# Editing a minibinder against phosphoglycerate mutase

The target is 2,3-diphosphoglycerate-independent phosphoglycerate mutase from Bacillota.

Target sequence: MKKKLYLMRHGQTMFNEQDRVQGVCDSPLTEKGKEQALYTRDHYFREREIQTDLAISSTQERASDTLELVTEQPYDRLKGIKEMSFGLYEGWLNKMVPRDWETSLPHYGGELFSDAGNRMKETLTEVMKQPDTESVLAVSHGCAIRAFLTACDMKPPRFNNCSVAELDWDPETGIFSLSEIWQNPLL

Starting binder sequence: MISISEMIRGWREFRKMDLRGLSIEQKRRIVRELFGPDALNARQYQNLVRDSRSSRSRRSSRSSR

A model of the two together, with the target as the first chain:
């Protein structure tokens, strides 16, 4: 039987609102970011009666803060689903990042986009492999989720704050497949 | 740092427990036994001993009728 992964992007932060690079650096959720999380809780998870037997977040505070608004479940934090590092561009305006950043960031102390995708896939596969783990909520980040989907041979769309990629994982093949992308409408 | 397998085993054991009525020190001991001697340096494990999240979950479930 296929297992379920609900992969969610954290809510809007100050740096998101300011259009600043936010990889390993962190900023607090805005009031809009909290509203986005509560909206996803109410209009995706609760409305669809989705229950998960494991909840995890990235080790970045903005992801844990978002998860704690979505569920009262005890949860764990995993470094393997952190945002991609942007190196020297952390905290800069997004428009200042080189156009070829997906391949060039290691020159600036950042992370290769494909490496971020591979570590996301490795981490989430290891989680899904665990016995008695049938449905997982994971809160991660915009670029990390896009990189993950790309590493799984999917074509990632734009991914709004607090949107959810609903994935199936096949324990016989080890393959993720996309069931739905639910977009949070609060921009 | 514990492996993902060890982490999930710890949560499996934790879910079997009833922490109501335990002191903070008893909860701290349980967390260290399940997740390692340095576990309480991490936010998610600190949450387990601080405000008794199970009590808040119980109250929240009651109000959702």
């Amino acid at each position: 039987m296929k297992k379920k992964l609900y992969l969610m992007r954290h809510g809007q932060t100050m740096f998101n609102e300011q259009d600043r690079v936010q990889g390993v650096c962190d900023s607090p959720l805005t009031e809009k970011g909290k509203e986005q999380a509560l909206y996803t809780r109410d209009h995706y998870f609760r409305e669809r009666e989705i229950q998960t037997d494991l909840a995890i977040s990235s080790t970045q505070e903005r992801a844990s803060d978002t998860l704690e608004l979505v569920t009262e479940q005890p949860y764990d934090r995993l470094k393997g689903i952190k945002e991609m590092s942007f190196g020297l561009y952390e905290g800069w305006l997004n428009k200042m990042v080189p156009r070829d950043w997906e391949t060039s960031l290691p020159h600036y102390g950042g992370e290769l986009f494909s490496d971020a995708g591979n570590r996301m896939k490795e981490t989430l596969t290891e989680v899904m492999k665990q016995p008695d783990t049938e449905s997982v909520l994971a809160v991660s980040h915009g670029c990390a989720i896009r990189a993950f989907l790309t590493a799984c041979d999917m074509k990632p769309p734009r991914f709004n704050n607090c949107s959810v990629a609903e994935l199936d994982w096949d324990p016989e093949t080890g393959i993720f497949s996309l069931s739905e992308i639910w977009q949070n409408p609060l921009l | 740092m514990i492996s993902i397998s060890e982490m999930i085993r710890g949560w499996r054991e934790f879910r079997k427990m009833d922490l109501r009525g335990l002191s903070i020190e008893q909860k701290r001991r349980i967390v260290r036994e399940l997740f390692g001697p340095d576990a309480l340096n991490a936010r998610q494990y600190q949450n387990l001993v601080r405000d008794s999240r199970s009590s808040r979950s119980r109250r929240s479930s009651r109000s959702s009728r």

All structures and binding effects described here are predicted by computation, and none has been measured.

Step 1. The starting binder, our first reference, receives asparagine in place of Gln44 and serine in place of Arg58, both in loops. Gln44 lies against the target's Tyr75, Asp76 and Arg77 and hydrogen bonds to Asp76, while Arg58 makes no lasting contact. Predicted affinity is higher, and this variant becomes the reference. Asn44 leaves Asp76 and hydrogen bonds to the Tyr75 backbone, and Ser58 stays free. The new bond may help, but neither edit is tested alone.

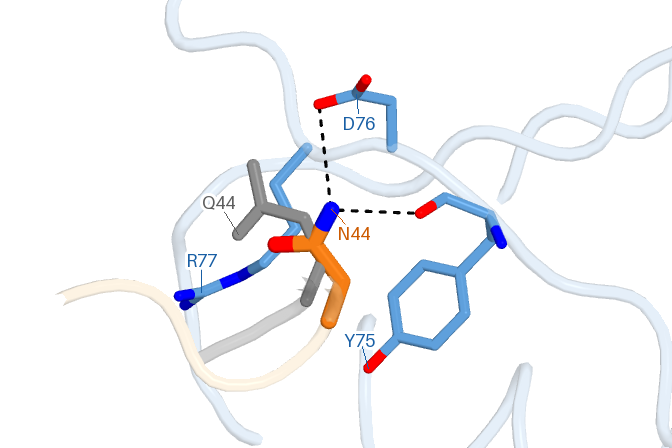
Asparagine (orange) in place of Gln44 (gray), with the target's Tyr75, Asp76 and Arg77 in blue. Each close-up shows one of several predicted models, with close polar atoms joined by dashes; the text goes by what most predictions agree on, which may be fewer bonds.

Step 2. Lysine goes in place of Arg43, a loop residue that forms salt bridges with the target's Glu61, Asp65 and Glu68, touches Ser64 and Arg77, and hydrogen bonds to Tyr75. The edit is predicted to weaken binding greatly, and the variant cannot be placed reliably. Lysine keeps the charge, so this acidic patch probably needs arginine's broad guanidinium group, which can engage several partners at once.

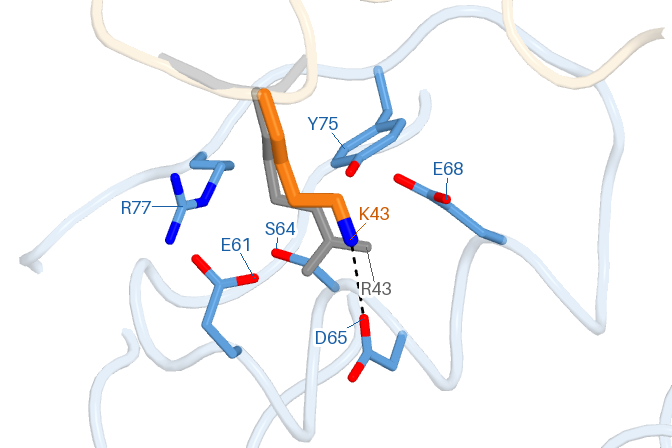
Lysine in place of Arg43, with target residues Glu61, Ser64, Asp65, Glu68, Tyr75 and Arg77.

Step 3. Valine is tried in place of Arg43, facing the same acidic patch. Predicted affinity is far lower, again without a dependable bound structure. Short and nonpolar, valine presumably cannot replace any of the salt bridges.

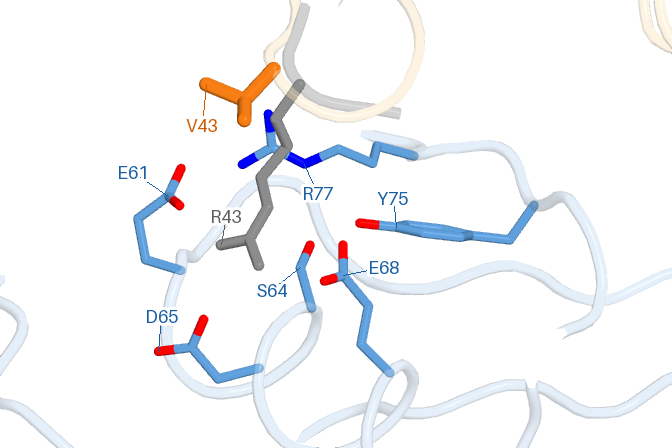
Valine in place of Arg43, superimposed, near target residues including Glu61, Asp65 and Glu68.

Step 4. This step puts arginine in place of Trp11, in the first helix, and methionine in place of Asn44. Trp11 rests on the target's Pro74 and hydrogen bonds to Asp76, while Asn44 meets Tyr75 and Arg77. The pair is predicted to weaken binding sharply, and no clear binding mode emerges. Losing either the aromatic ring or the hydrogen-bonding amide could be responsible.

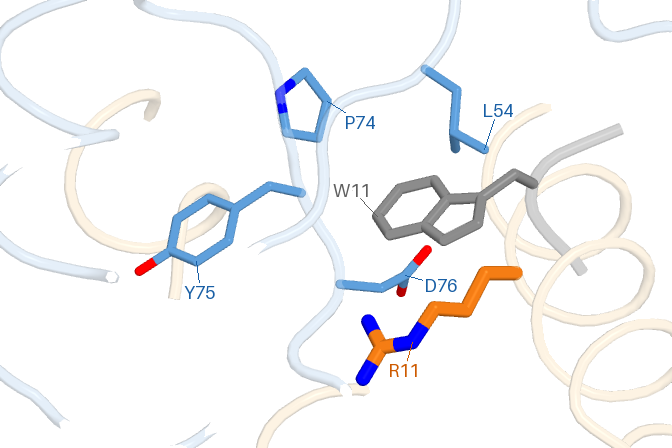
Arginine in place of Trp11, with the target's Leu54, Pro74, Tyr75 and Asp76.

Step 5. Arginine goes in place of Ile4, a first-helix residue touching the target's Leu78, Glu126 and Val127. This is predicted to strengthen binding, and Arg4 joins the reference. The binder shifts, with Arg4 lying along the target's Leu54 and Gln130 and forming a salt bridge with Asp76. The binder's Ser5 gains a hydrogen bond to Gln130, its Met7 moves from Asp76 to Pro74 and Tyr75, and its Trp11 leaves Asp76. Arginine likely suits this spot because its long stem can pack while its tip pairs with an acid.

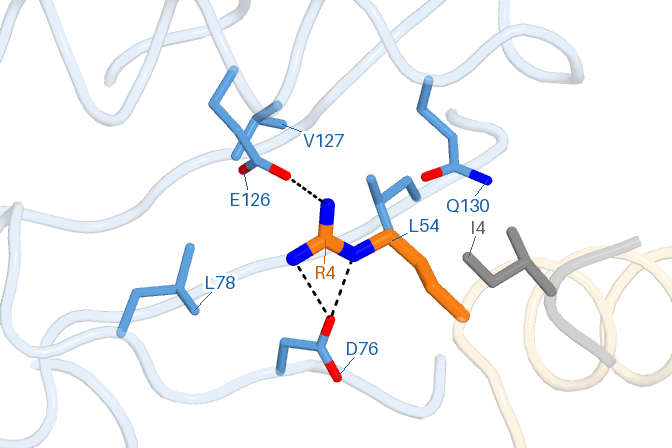
Arginine in place of Ile4, superimposed, with the target's Leu54, Asp76, Leu78, Glu126, Val127 and Gln130.

Step 6. Tyrosine goes in place of Arg62, a loop residue near the binder's end with no persistent target contact. Predicted affinity is essentially unchanged, so the reference stands. Tyr62 finds no partner either, which probably explains the result. The binder's Arg43 loses its salt bridge to Glu61, suggesting that this particular bridge is dispensable.

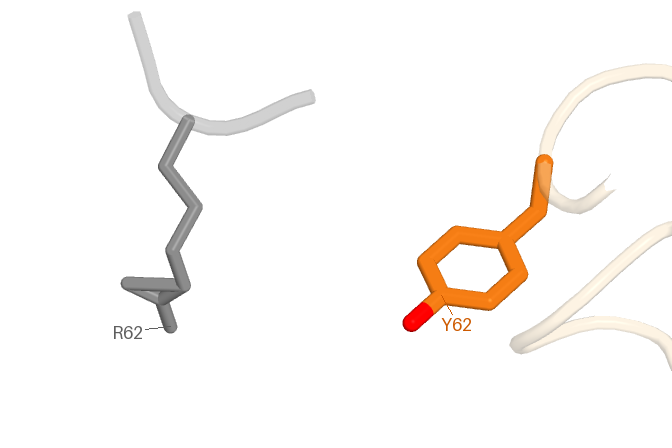
Tyrosine in place of Arg62, superimposed, with no target residue near enough to draw.

Step 7. The edits are valine in place of Met7 and tyrosine in place of Asn47. From the first helix, Met7 touches the target's Pro74 and Tyr75. From the loop, Asn47 hydrogen bonds to the target backbone at Glu68 and Thr71 and contacts Glu68 and Glu72. Predicted affinity is much lower, and the binder's position is uncertain. Valine may lack the reach, or tyrosine may fit poorly where a small amide sat.

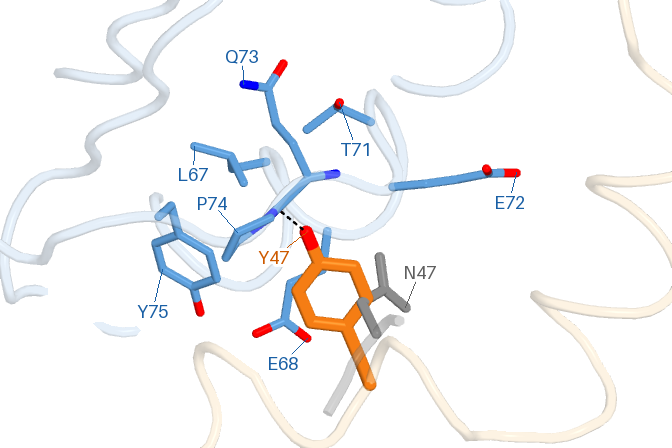
Tyrosine in place of Asn47, with target residues including Glu68, Thr71, Glu72 and Gln73.

Step 8. Lysine goes in place of Arg12, and glutamine in place of Asn44. Arg12, in the first helix, forms a salt bridge with the target's Asp53 and hydrogen bonds to the Asp132 backbone, while Asn44 bonds to the Tyr75 backbone. Together the edits are predicted to strengthen binding, and both enter the reference. Lys12 keeps the Asp132 bond but now simply rests against Asp53. Gln44 retains a backbone-to-backbone bond with Tyr75 and reaches Arg77. Elsewhere, the binder's Trp11 picks up Glu72 while other contacts lapse, including Arg43's bridge to Glu61. These mixed changes do not clearly explain the gain.

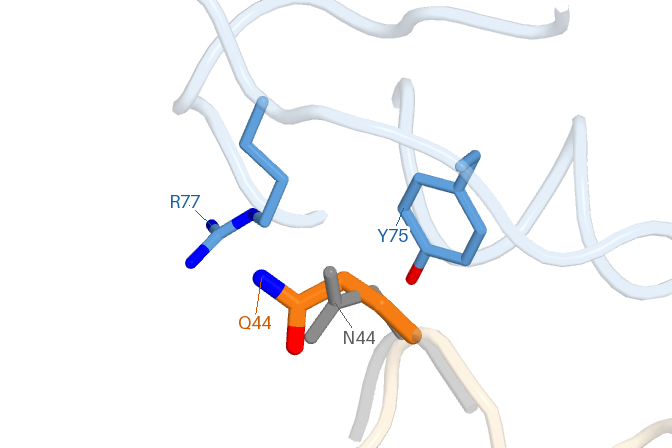
Glutamine in place of Asn44, with the target's Tyr75 and Arg77.

Step 9. Tyrosine goes in place of Gln44, which contacts the target's Tyr75 and Arg77. Predicted affinity falls steeply. Tyr44 lies against Pro74 and Tyr75 but lacks the backbone bond, and the binder's Asn47 loses its bonds to Glu68 and Thr71. The bulky ring seems to pull the loop out of alignment with the target backbone.

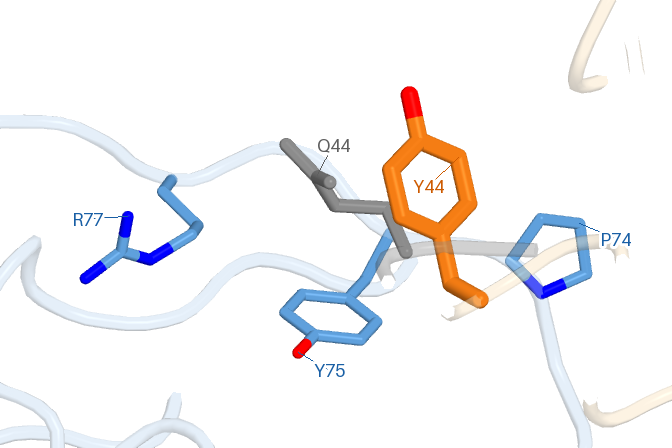
Tyrosine in place of Gln44, with the target's Pro74, Tyr75 and Arg77.

Step 10. Serine in place of Met7 is paired with tyrosine in place of the loop residue Leu48. Both original side chains touch the target's Pro74, and Met7 also meets Tyr75. The combination is predicted to weaken binding severely and yields no trustworthy complex. A small polar residue and a larger ring could each disturb the nonpolar packing around Pro74.

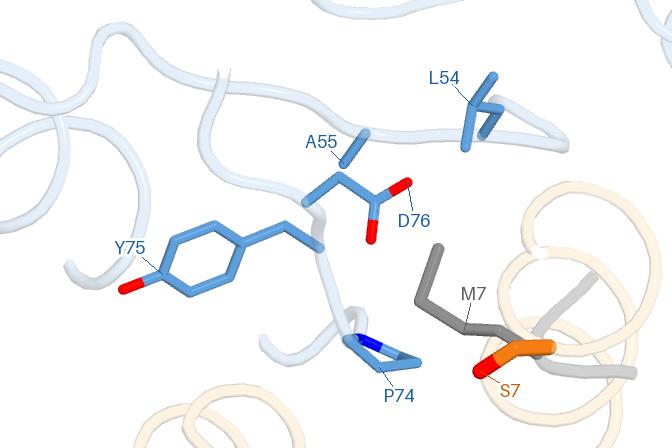
Serine in place of Met7, superimposed, with target residues including Leu54, Pro74 and Tyr75.

Step 11. Isoleucine goes in place of Met7, beside the target's Pro74 and Tyr75, with no accompanying edit. Predicted affinity is lower. Ile7 keeps Pro74 but misses Tyr75, and the binder's Trp11 loses touch with Glu72. Being hydrophobic is apparently not enough here, and methionine's length and flexibility probably matter too.

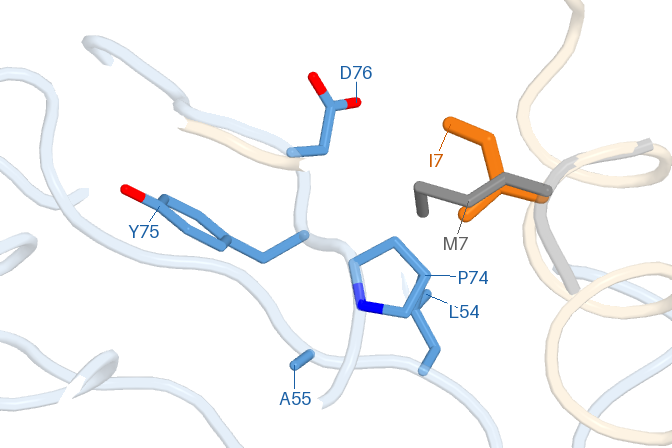
Isoleucine in place of Met7, with target residues including Leu54, Pro74 and Tyr75.

Step 12. Valine goes in place of Phe35, which reaches from the second helix to the target's Pro74. The edit is predicted to weaken binding greatly, leaving no well-defined placement. The smaller side chain may open a gap beside the proline or loosen the binder's own fold.

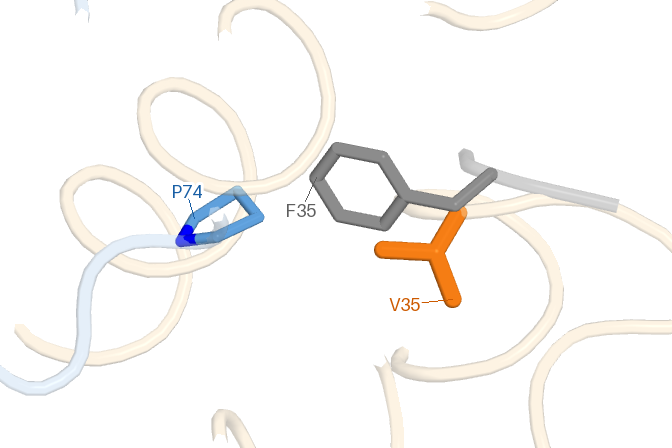
Valine in place of Phe35, superimposed, with the target's Pro74.

Step 13. Glutamine goes in place of Tyr45, a loop residue that also leans on the target's Pro74. Predicted affinity is far lower. Gln45 makes no lasting contact, the binder shifts, and its Arg43 and Gln44 lose their hydrogen bonds to Tyr75. The ring likely holds the loop in position for its neighbors, a role that fresh packing elsewhere does not seem to replace.

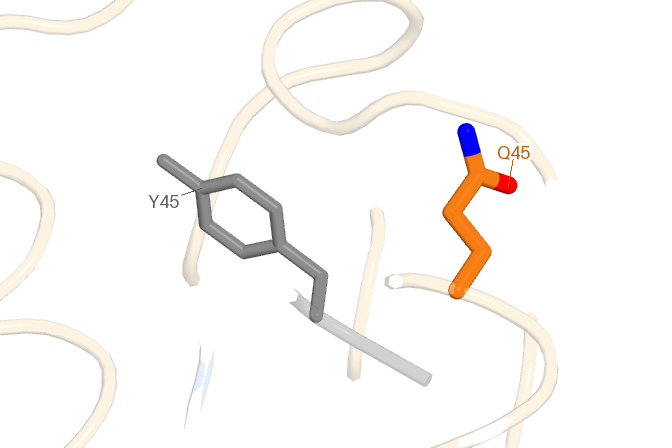
Glutamine in place of Tyr45, superimposed, with no target residue drawn.

Step 14. This variant has alanine in place of Met7 and tyrosine in place of Asn47. Met7 covers the target's Pro74 and Tyr75, while Asn47 bonds to the backbone of Glu68 and Thr71 and touches Glu72. Predicted affinity drops sharply. Tyr47 spreads over Glu68, Glu72, Gln73 and Tyr75 and bonds to the target backbone, but Ala7 loses contact and the binder's Arg15 gives up its salt bridge to Asp53. Gln44's backbone bond also goes. These losses may outweigh the new contacts, though either edit could be the cause.

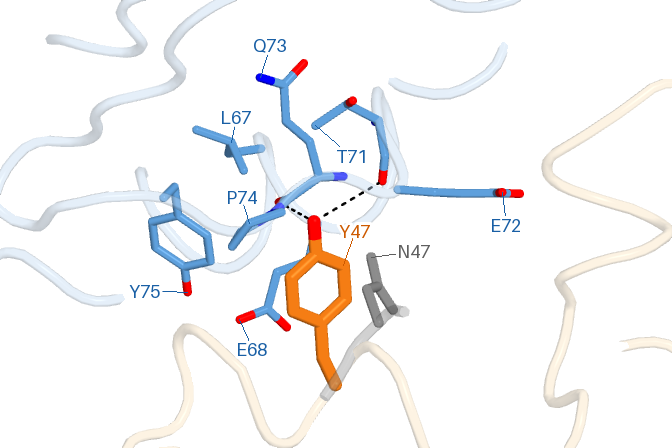
Tyrosine in place of Asn47, with target residues including Glu68, Thr71, Glu72, Gln73 and Tyr75.

Step 15. Methionine goes in place of Gln44, which meets the target's Tyr75 and Arg77, and isoleucine in place of Tyr45, which meets Pro74. The pair is predicted to weaken binding by a wide margin. The new side chains touch the same partners, yet the backbone bond to Tyr75 disappears. As in step 9, packing alone appears unable to make up for altered loop geometry.

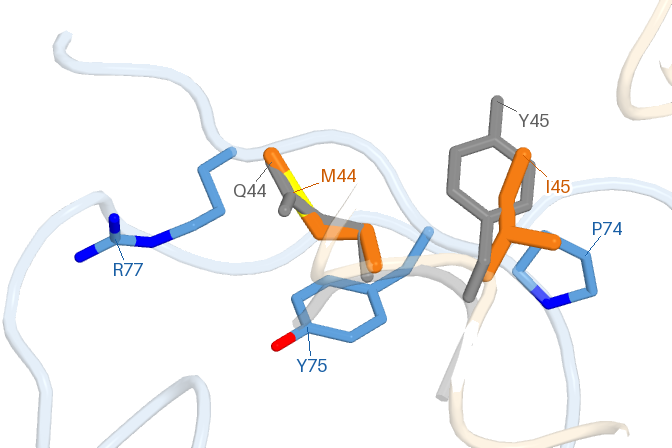
Methionine in place of Gln44 and isoleucine in place of Tyr45, with the target's Pro74, Tyr75 and Arg77.

The best design overall is the reference from step 8, with far higher predicted affinity than the start and a confidently modelled interface. It carries Arg4, Lys12 and Ser58, with position 44 back at glutamine.

Final binder sequence: MISRSEMIRGWKEFRKMDLRGLSIEQKRRIVRELFGPDALNARQYQNLVRDSRSSRSSRSSRSSR

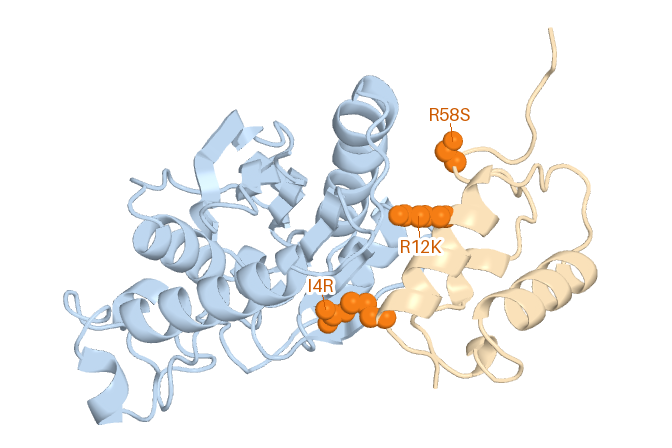
The final complex, with the target pale blue, the binder pale orange and side chains that differ from the start as orange spheres.

The predictions favor a binder that surrounds the target's Pro74 with large nonpolar or aromatic side chains and meets the nearby acids with positive charge. The binder's Met7, Trp11, Phe35, Tyr45 and Leu48 supply that packing, with single edits supporting a long, flexible chain at 7 and rings at 35 and 45. Arginine is favored at 43, facing the target's Asp65 and Glu68, and at 4, where it ends up pairing with Asp76 and Glu126. The binder's Lys12 and Arg15 sit by Asp53.

In the binder's loop, the favored designs keep glutamine or asparagine at 44 and asparagine at 47, preserving hydrogen bonds to the target backbone. The predictions argue against lysine or valine at 43, a bulky ring at 44, and shorter side chains around the target's Pro74.